Engineer: The site on this Brevundimonas RelE/ParE family toxin, from a type II toxin-antitoxin system, is largely helical and mixes acidic and basic side chains with aromatic and aliphatic ones. How can a nanobody cover the greasy parts while satisfying the charges?

The target sequence is MTRVIWSAGARAELKKAYDYIAVENPAAAERTVARIEAAAEFVARRNIGRIGRRRGTFEKSVIGTRYILIYTRDEGLGETRIVTVLHSSRDYGR

The starting nanobody is QVQLVESGGGLVQAGGSLRLSCAASGSSFRILSMGWYRQAPGKQRELVAVIFGKSFRIYADSVEGRSTISSDNAKNTVYLQLSSLKPEDTAVYYCNANFAGLASEDDEEVYWGQGTQVTVSS

Analyst: Structures and outcomes here are all computed, with predicted complexes judged at their interface, and nothing is measured. Numbering runs sequentially along each chain, with no antibody scheme. Initially, the binder's CDR2 lies across target W6, L14, Y18, V33 and E37, while its framework Y37 hydrogen-bonds to target Y18 and E30.

Engineer: The first step is G53M, in CDR2. What happens?

Analyst: It is a predicted loss. Binder G53 only grazes target E37, and with methionine the complex has no reliable placement. The loop may lack room for a long side chain.

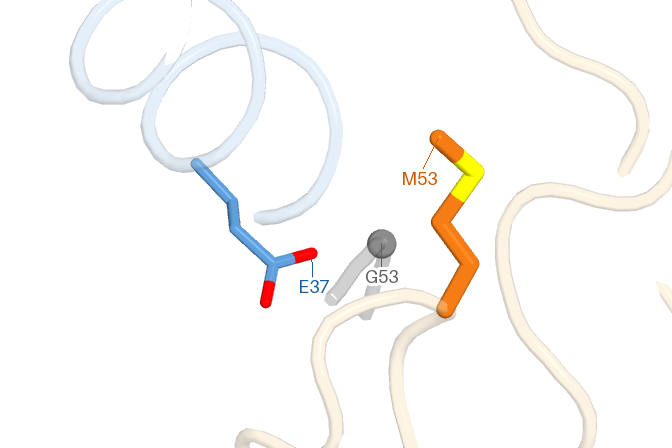
G53M beside target E37, with the old side chain gray, the new one orange and target residues blue. Dashes in these pictures mark polar contacts in a single prediction; the text goes by what most predictions agree on, which may be fewer bonds.

Engineer: What about F56L, in the same loop?

Analyst: Computed binding goes up, making this the baseline. Phenylalanine rests against target W6, R11, L14 and V33; leucine keeps W6 and L14 and trades the others for E37. Although binder F52 loses target Y18, the smaller hydrophobe may fit this patch more comfortably.

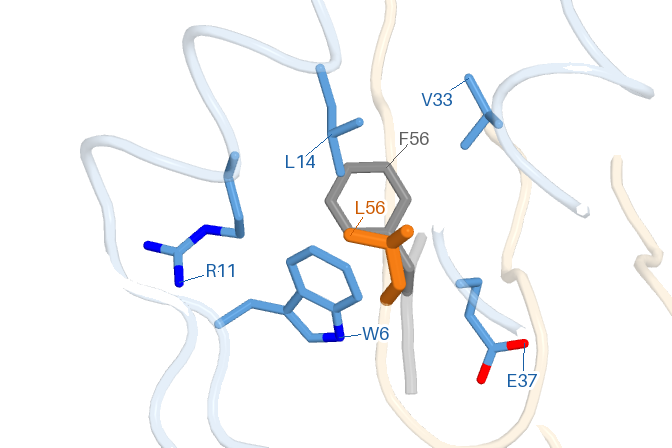
F56L with target W6, R11, L14, V33 and E37.

Engineer: And F52Y+L56K+N98P?

Analyst: That is a large predicted loss, with no dependable pose. In the baseline, binder F52 covers target E30, V33, A34 and E37, and CDR3's N98 hydrogen-bonds to E30. Proline cannot donate that bond, and lysine brings charge to the greasy patch under binder L56, but the blame cannot be divided.

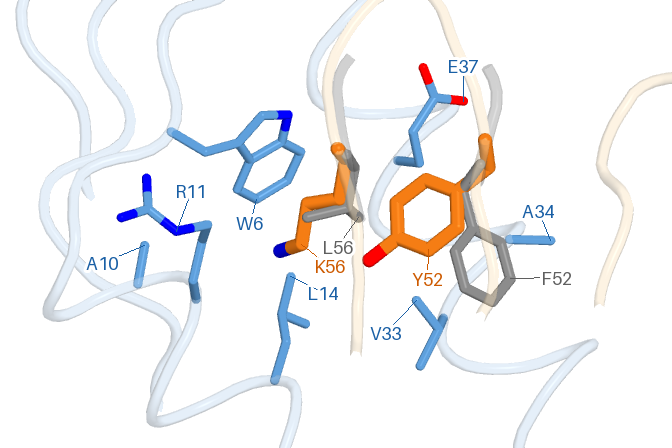
F52Y+L56K laid onto the earlier pose, near target W6, L14, V33, A34 and E37.

Engineer: How does S55Q+Y59N+N96D fare?

Analyst: It is a far poorer predicted binder, again without a trustworthy pose. The original residues only brush the target, so lost contacts explain little. Aspartate at binder position 96 might repel nearby target E30.

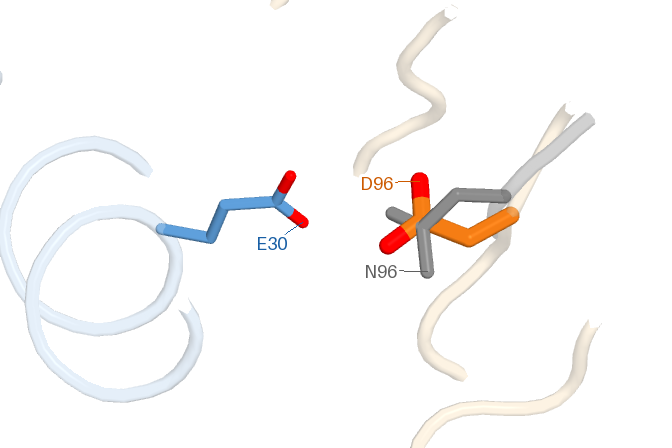
N96D laid onto the earlier pose, beside target E30.

Engineer: What does N98Y+V110L do in CDR3?

Analyst: The pair is predicted to strengthen binding and becomes the baseline. Binder Y98 exchanges asparagine's hydrogen bond for packing against target E30 and R31. L110 reaches target P26, A27 and E30, where valine had no lasting contact, and binder E108 gains a salt bridge to target R35. Broader coverage of the helix plausibly outweighs lost hydrogen bonding, though neither replacement is isolated.

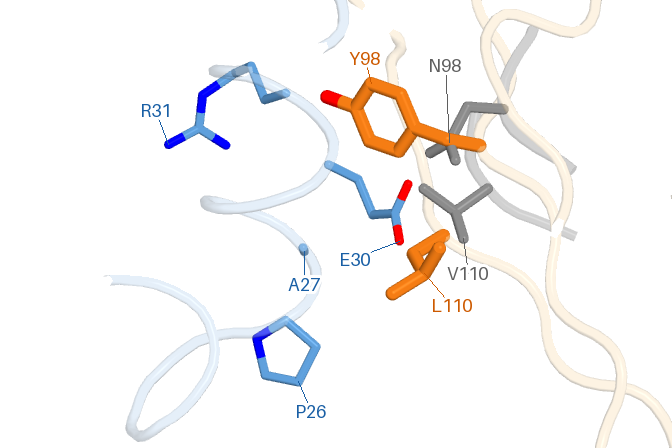
N98Y+V110L with target P26, A27, E30 and R31.

Engineer: Back in CDR2, what about G53S+K54S?

Analyst: Computed binding goes down. Both serines hydrogen-bond to target E37, which the old residues hardly touch, while binder L110 loses target E30. The contacts leave the decline unclear; extra hydrogen bonds evidently guarantee nothing.

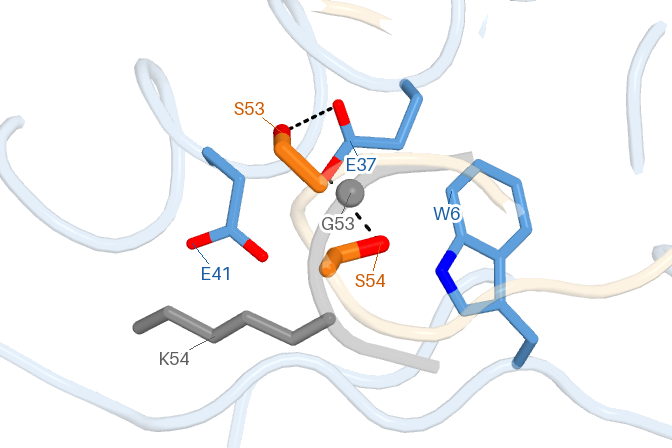
G53S+K54S near target W6, E37 and E41.

Engineer: And S28I, in CDR1?

Analyst: The score is essentially unchanged, so the baseline stays. Neither residue makes steady contact with the target, leaving the added hydrophobe nothing obvious to cover.

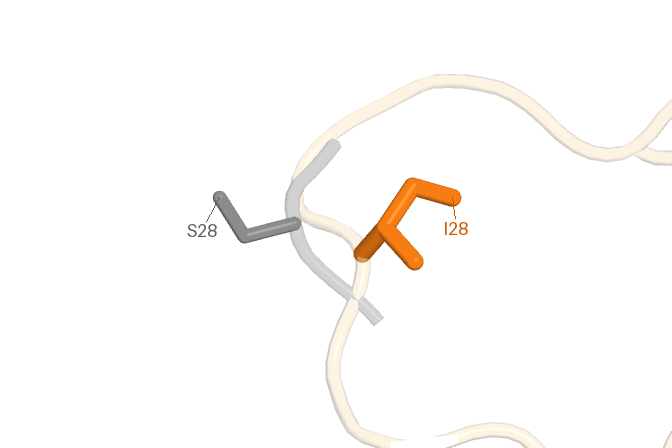
S28I, with no target residue close enough to draw.

Engineer: The next step is S33A+L56V+L110P.

Analyst: It is inferior by the score. Alanine removes CDR1's hydrogen bond from S33 to target E30. Binder V56 keeps leucine's partners, but P110 retains only target A27, and the salt bridge to target R35 disappears. A thinner CDR3 grip may contribute.

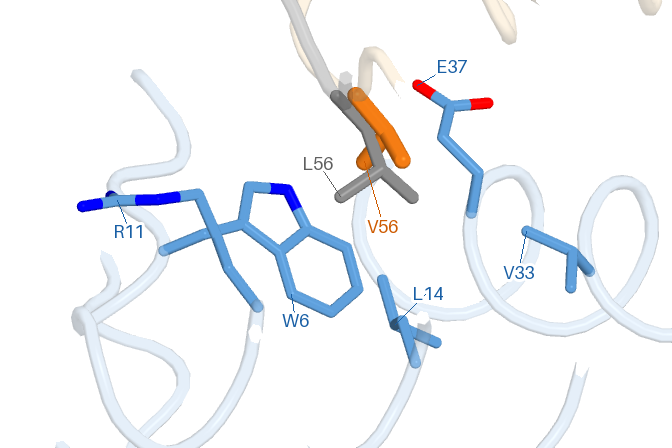
L56V with target W6, R11, L14, V33 and E37.

Engineer: What comes of L32F+Y59D+Y98D?

Analyst: This is predicted to weaken binding. Binder position 32 loosens from target A34, and position 59 remains marginal beside target K15. Binder D98 scarcely reaches target E30 and R31, where tyrosine packs. Swapping a broad ring for a negative charge beside a glutamate is a plausible cost.

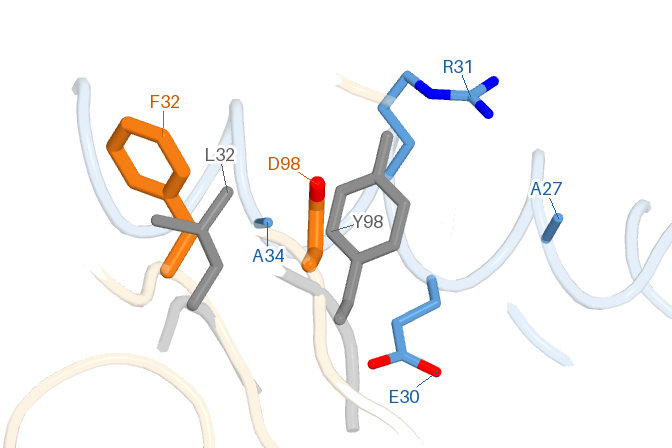
L32F+Y98D with target A27, E30, R31 and A34.

Engineer: And I58V+E108Y?

Analyst: Computed binding drops sharply. Binder I58 spans target L14, K15 and Y18, whereas the shorter valine reaches only Y18. Binder Y108 lies against target R31 and R35 but cannot form glutamate's salt bridge. Either sacrifice could matter.

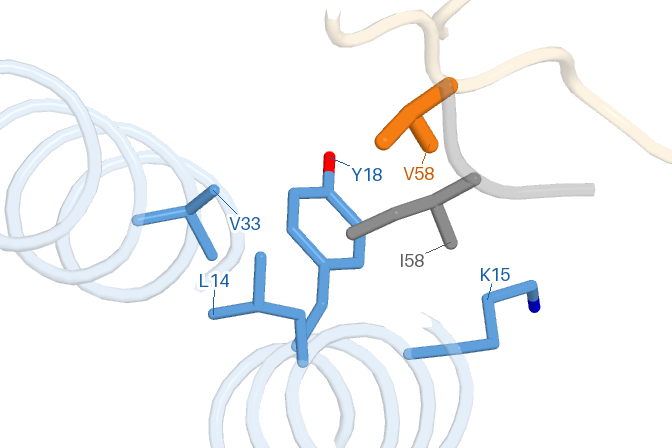
I58V with target L14, K15, Y18 and V33.

Engineer: How about S55G+R57T+G101D?

Analyst: It is a better predicted binder and becomes the baseline. Binder S55 only skims target W6; now the backbone at G53, K54 and G55 hydrogen-bonds to target E37. Glycine's flexibility may let the loop curl around the carboxylate, though its effect is not isolated. Binder position 57 still barely meets target R11, and 101 stays out of steady contact.

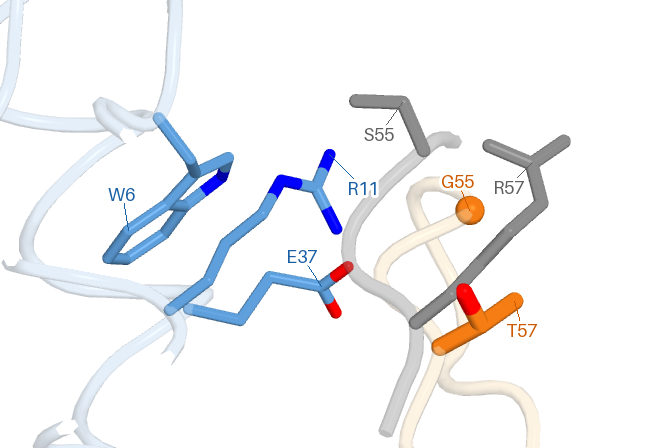
S55G+R57T near target W6, R11 and E37.

Engineer: What follows from I31V+K54L+L56I?

Analyst: A predicted loss, which the contacts don't explain. Binder position 31 stays off the target, while 54 and 56 keep their packing and backbone bonds to target E37. Perhaps lysine's charge suits target E37 and E41, or isoleucine's branching fits less well.

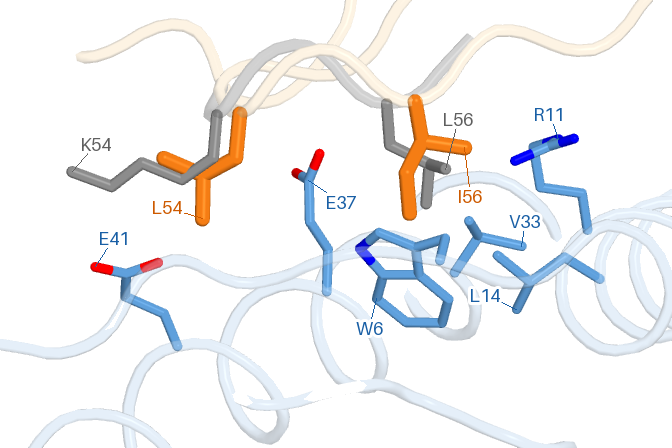
K54L+L56I with target W6, L14, V33, E37 and E41.

Engineer: And R30K+G53S?

Analyst: Computed binding holds about level, and the baseline stands. Binder position 30 has no steady partner either way, and S53 preserves glycine's backbone bond to target E37. A small side chain seems tolerable there.

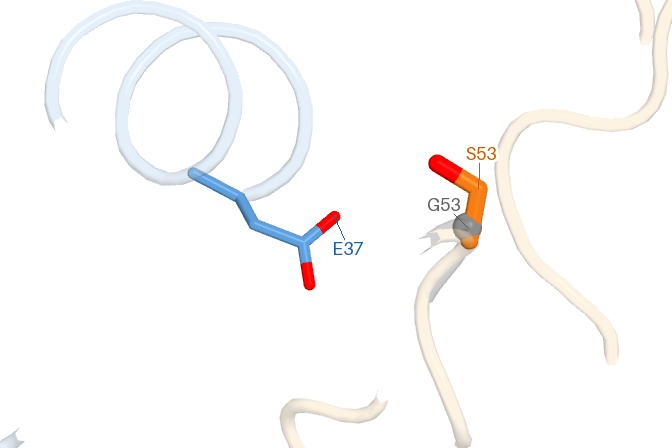
G53S beside target E37.

Engineer: What about V50H, in CDR2?

Analyst: It is predicted to weaken binding greatly. Binder V50 sits against target Y18; histidine instead packs and hydrogen-bonds with target E30. Binder contacts with target K15, A27 and R35 are also lost, suggesting that the larger polar ring unsettles the wider interface.

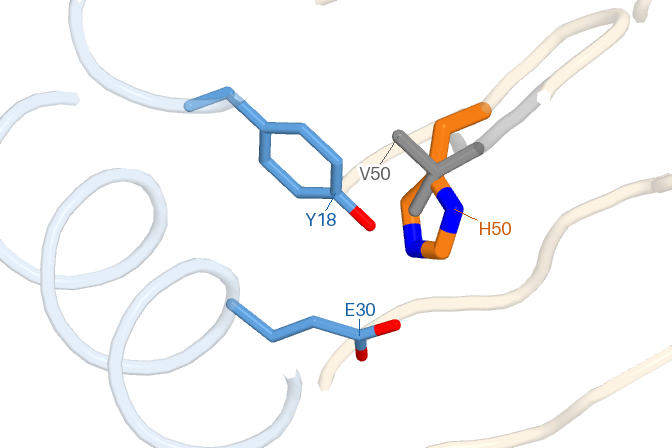
V50H with target Y18 and E30.

Engineer: How does G55V+Y59R+Y98F compare?

Analyst: It roughly ties by the score, so the baseline remains. The pose shifts: binder V55 leans on target W6, backbone bonds to target E37 and K15 are lost, and F98 slides from target A27, E30 and R31 to R31, A34 and R35. A new salt bridge from binder R30 to target E41 may help compensate.

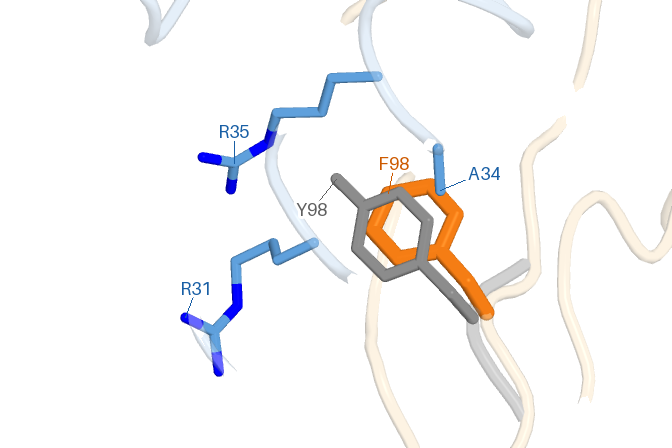
Y98F near target R31, A34 and R35, with the old binder laid onto the new pose.

Engineer: And G53Q+I58Y+L110F?

Analyst: That is far inferior by the score. Binder Q53 keeps the backbone bond to target E37, Y58 adds hydrogen bonds to the backbone of target L14 and K15, and F110 adds packing on target E30. These contacts don't explain the result, though three bulkier residues might strain the fit.

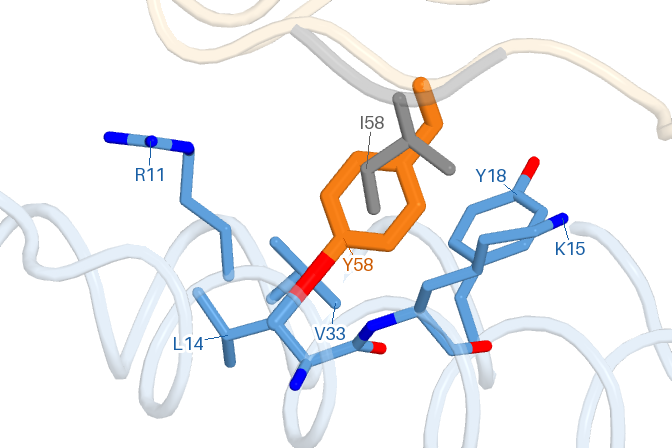
I58Y with target R11, L14, K15, Y18 and V33.

Engineer: What does S33R+Y59R+N96L give?

Analyst: A large predicted loss, with no credible pose. In the baseline, binder S33 hydrogen-bonds to target E30, N96 lies near it, and Y59 makes a backbone bond to target K15. Since R59 appears in the earlier tie, crowding around E30 is the likelier explanation.

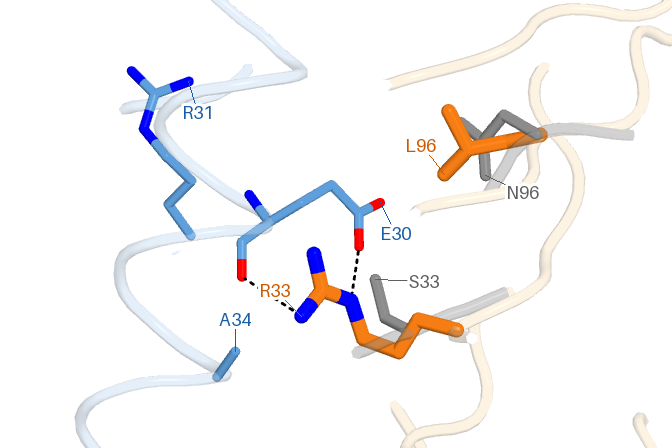
S33R+N96L near target E30, R31 and A34.

Engineer: Which design is best overall?

Analyst: The one carrying F56L+N98Y+V110L+S55G+R57T+G101D. It is a far better predicted binder than the start, with a confidently modelled interface.

Its sequence is QVQLVESGGGLVQAGGSLRLSCAASGSSFRILSMGWYRQAPGKQRELVAVIFGKGLTIYADSVEGRSTISSDNAKNTVYLQLSSLKPEDTAVYYCNAYFADLASEDDEELYWGQGTQVTVSS

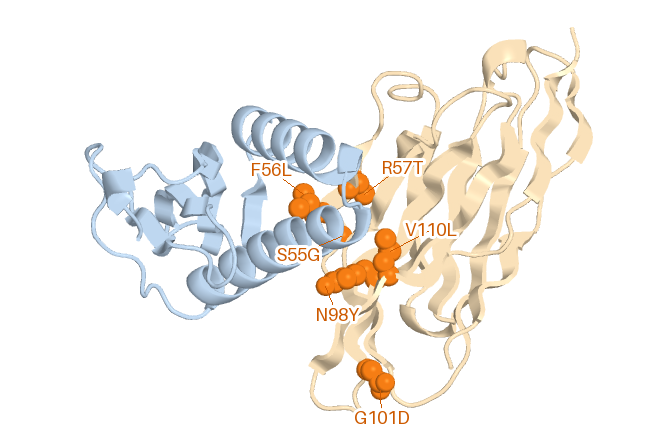
The final complex, with the target pale blue, the binder pale orange and side chains that differ from the start as orange spheres.

Engineer: So what does this target want from a binder?

Analyst: The predictions favor closely fitted hydrophobes: binder leucine at 56 against target W6 and L14, and V50, F52 and I58 around target Y18, with framework Y37 and L47 assisting. In CDR3, they favor an aromatic at 98 by target R31, together with leucine at 110 over target P26 and A27.

For the target's charges, the favored design offers a glycine-rich CDR2 backbone to E37, a small hydroxyl at binder position 33 to E30, and binder E108 and D61 to R35 and K15.

The predictions argue against a long side chain at binder position 53 or a polar ring at 50. More tentatively, since these come from combined replacements, they discourage acids or extra bulk at 33, 96 or 98 beyond that aromatic, all near target E30, and shortening or enlarging binder I58. Added hydrogen bonds alone are no sign of a predicted gain.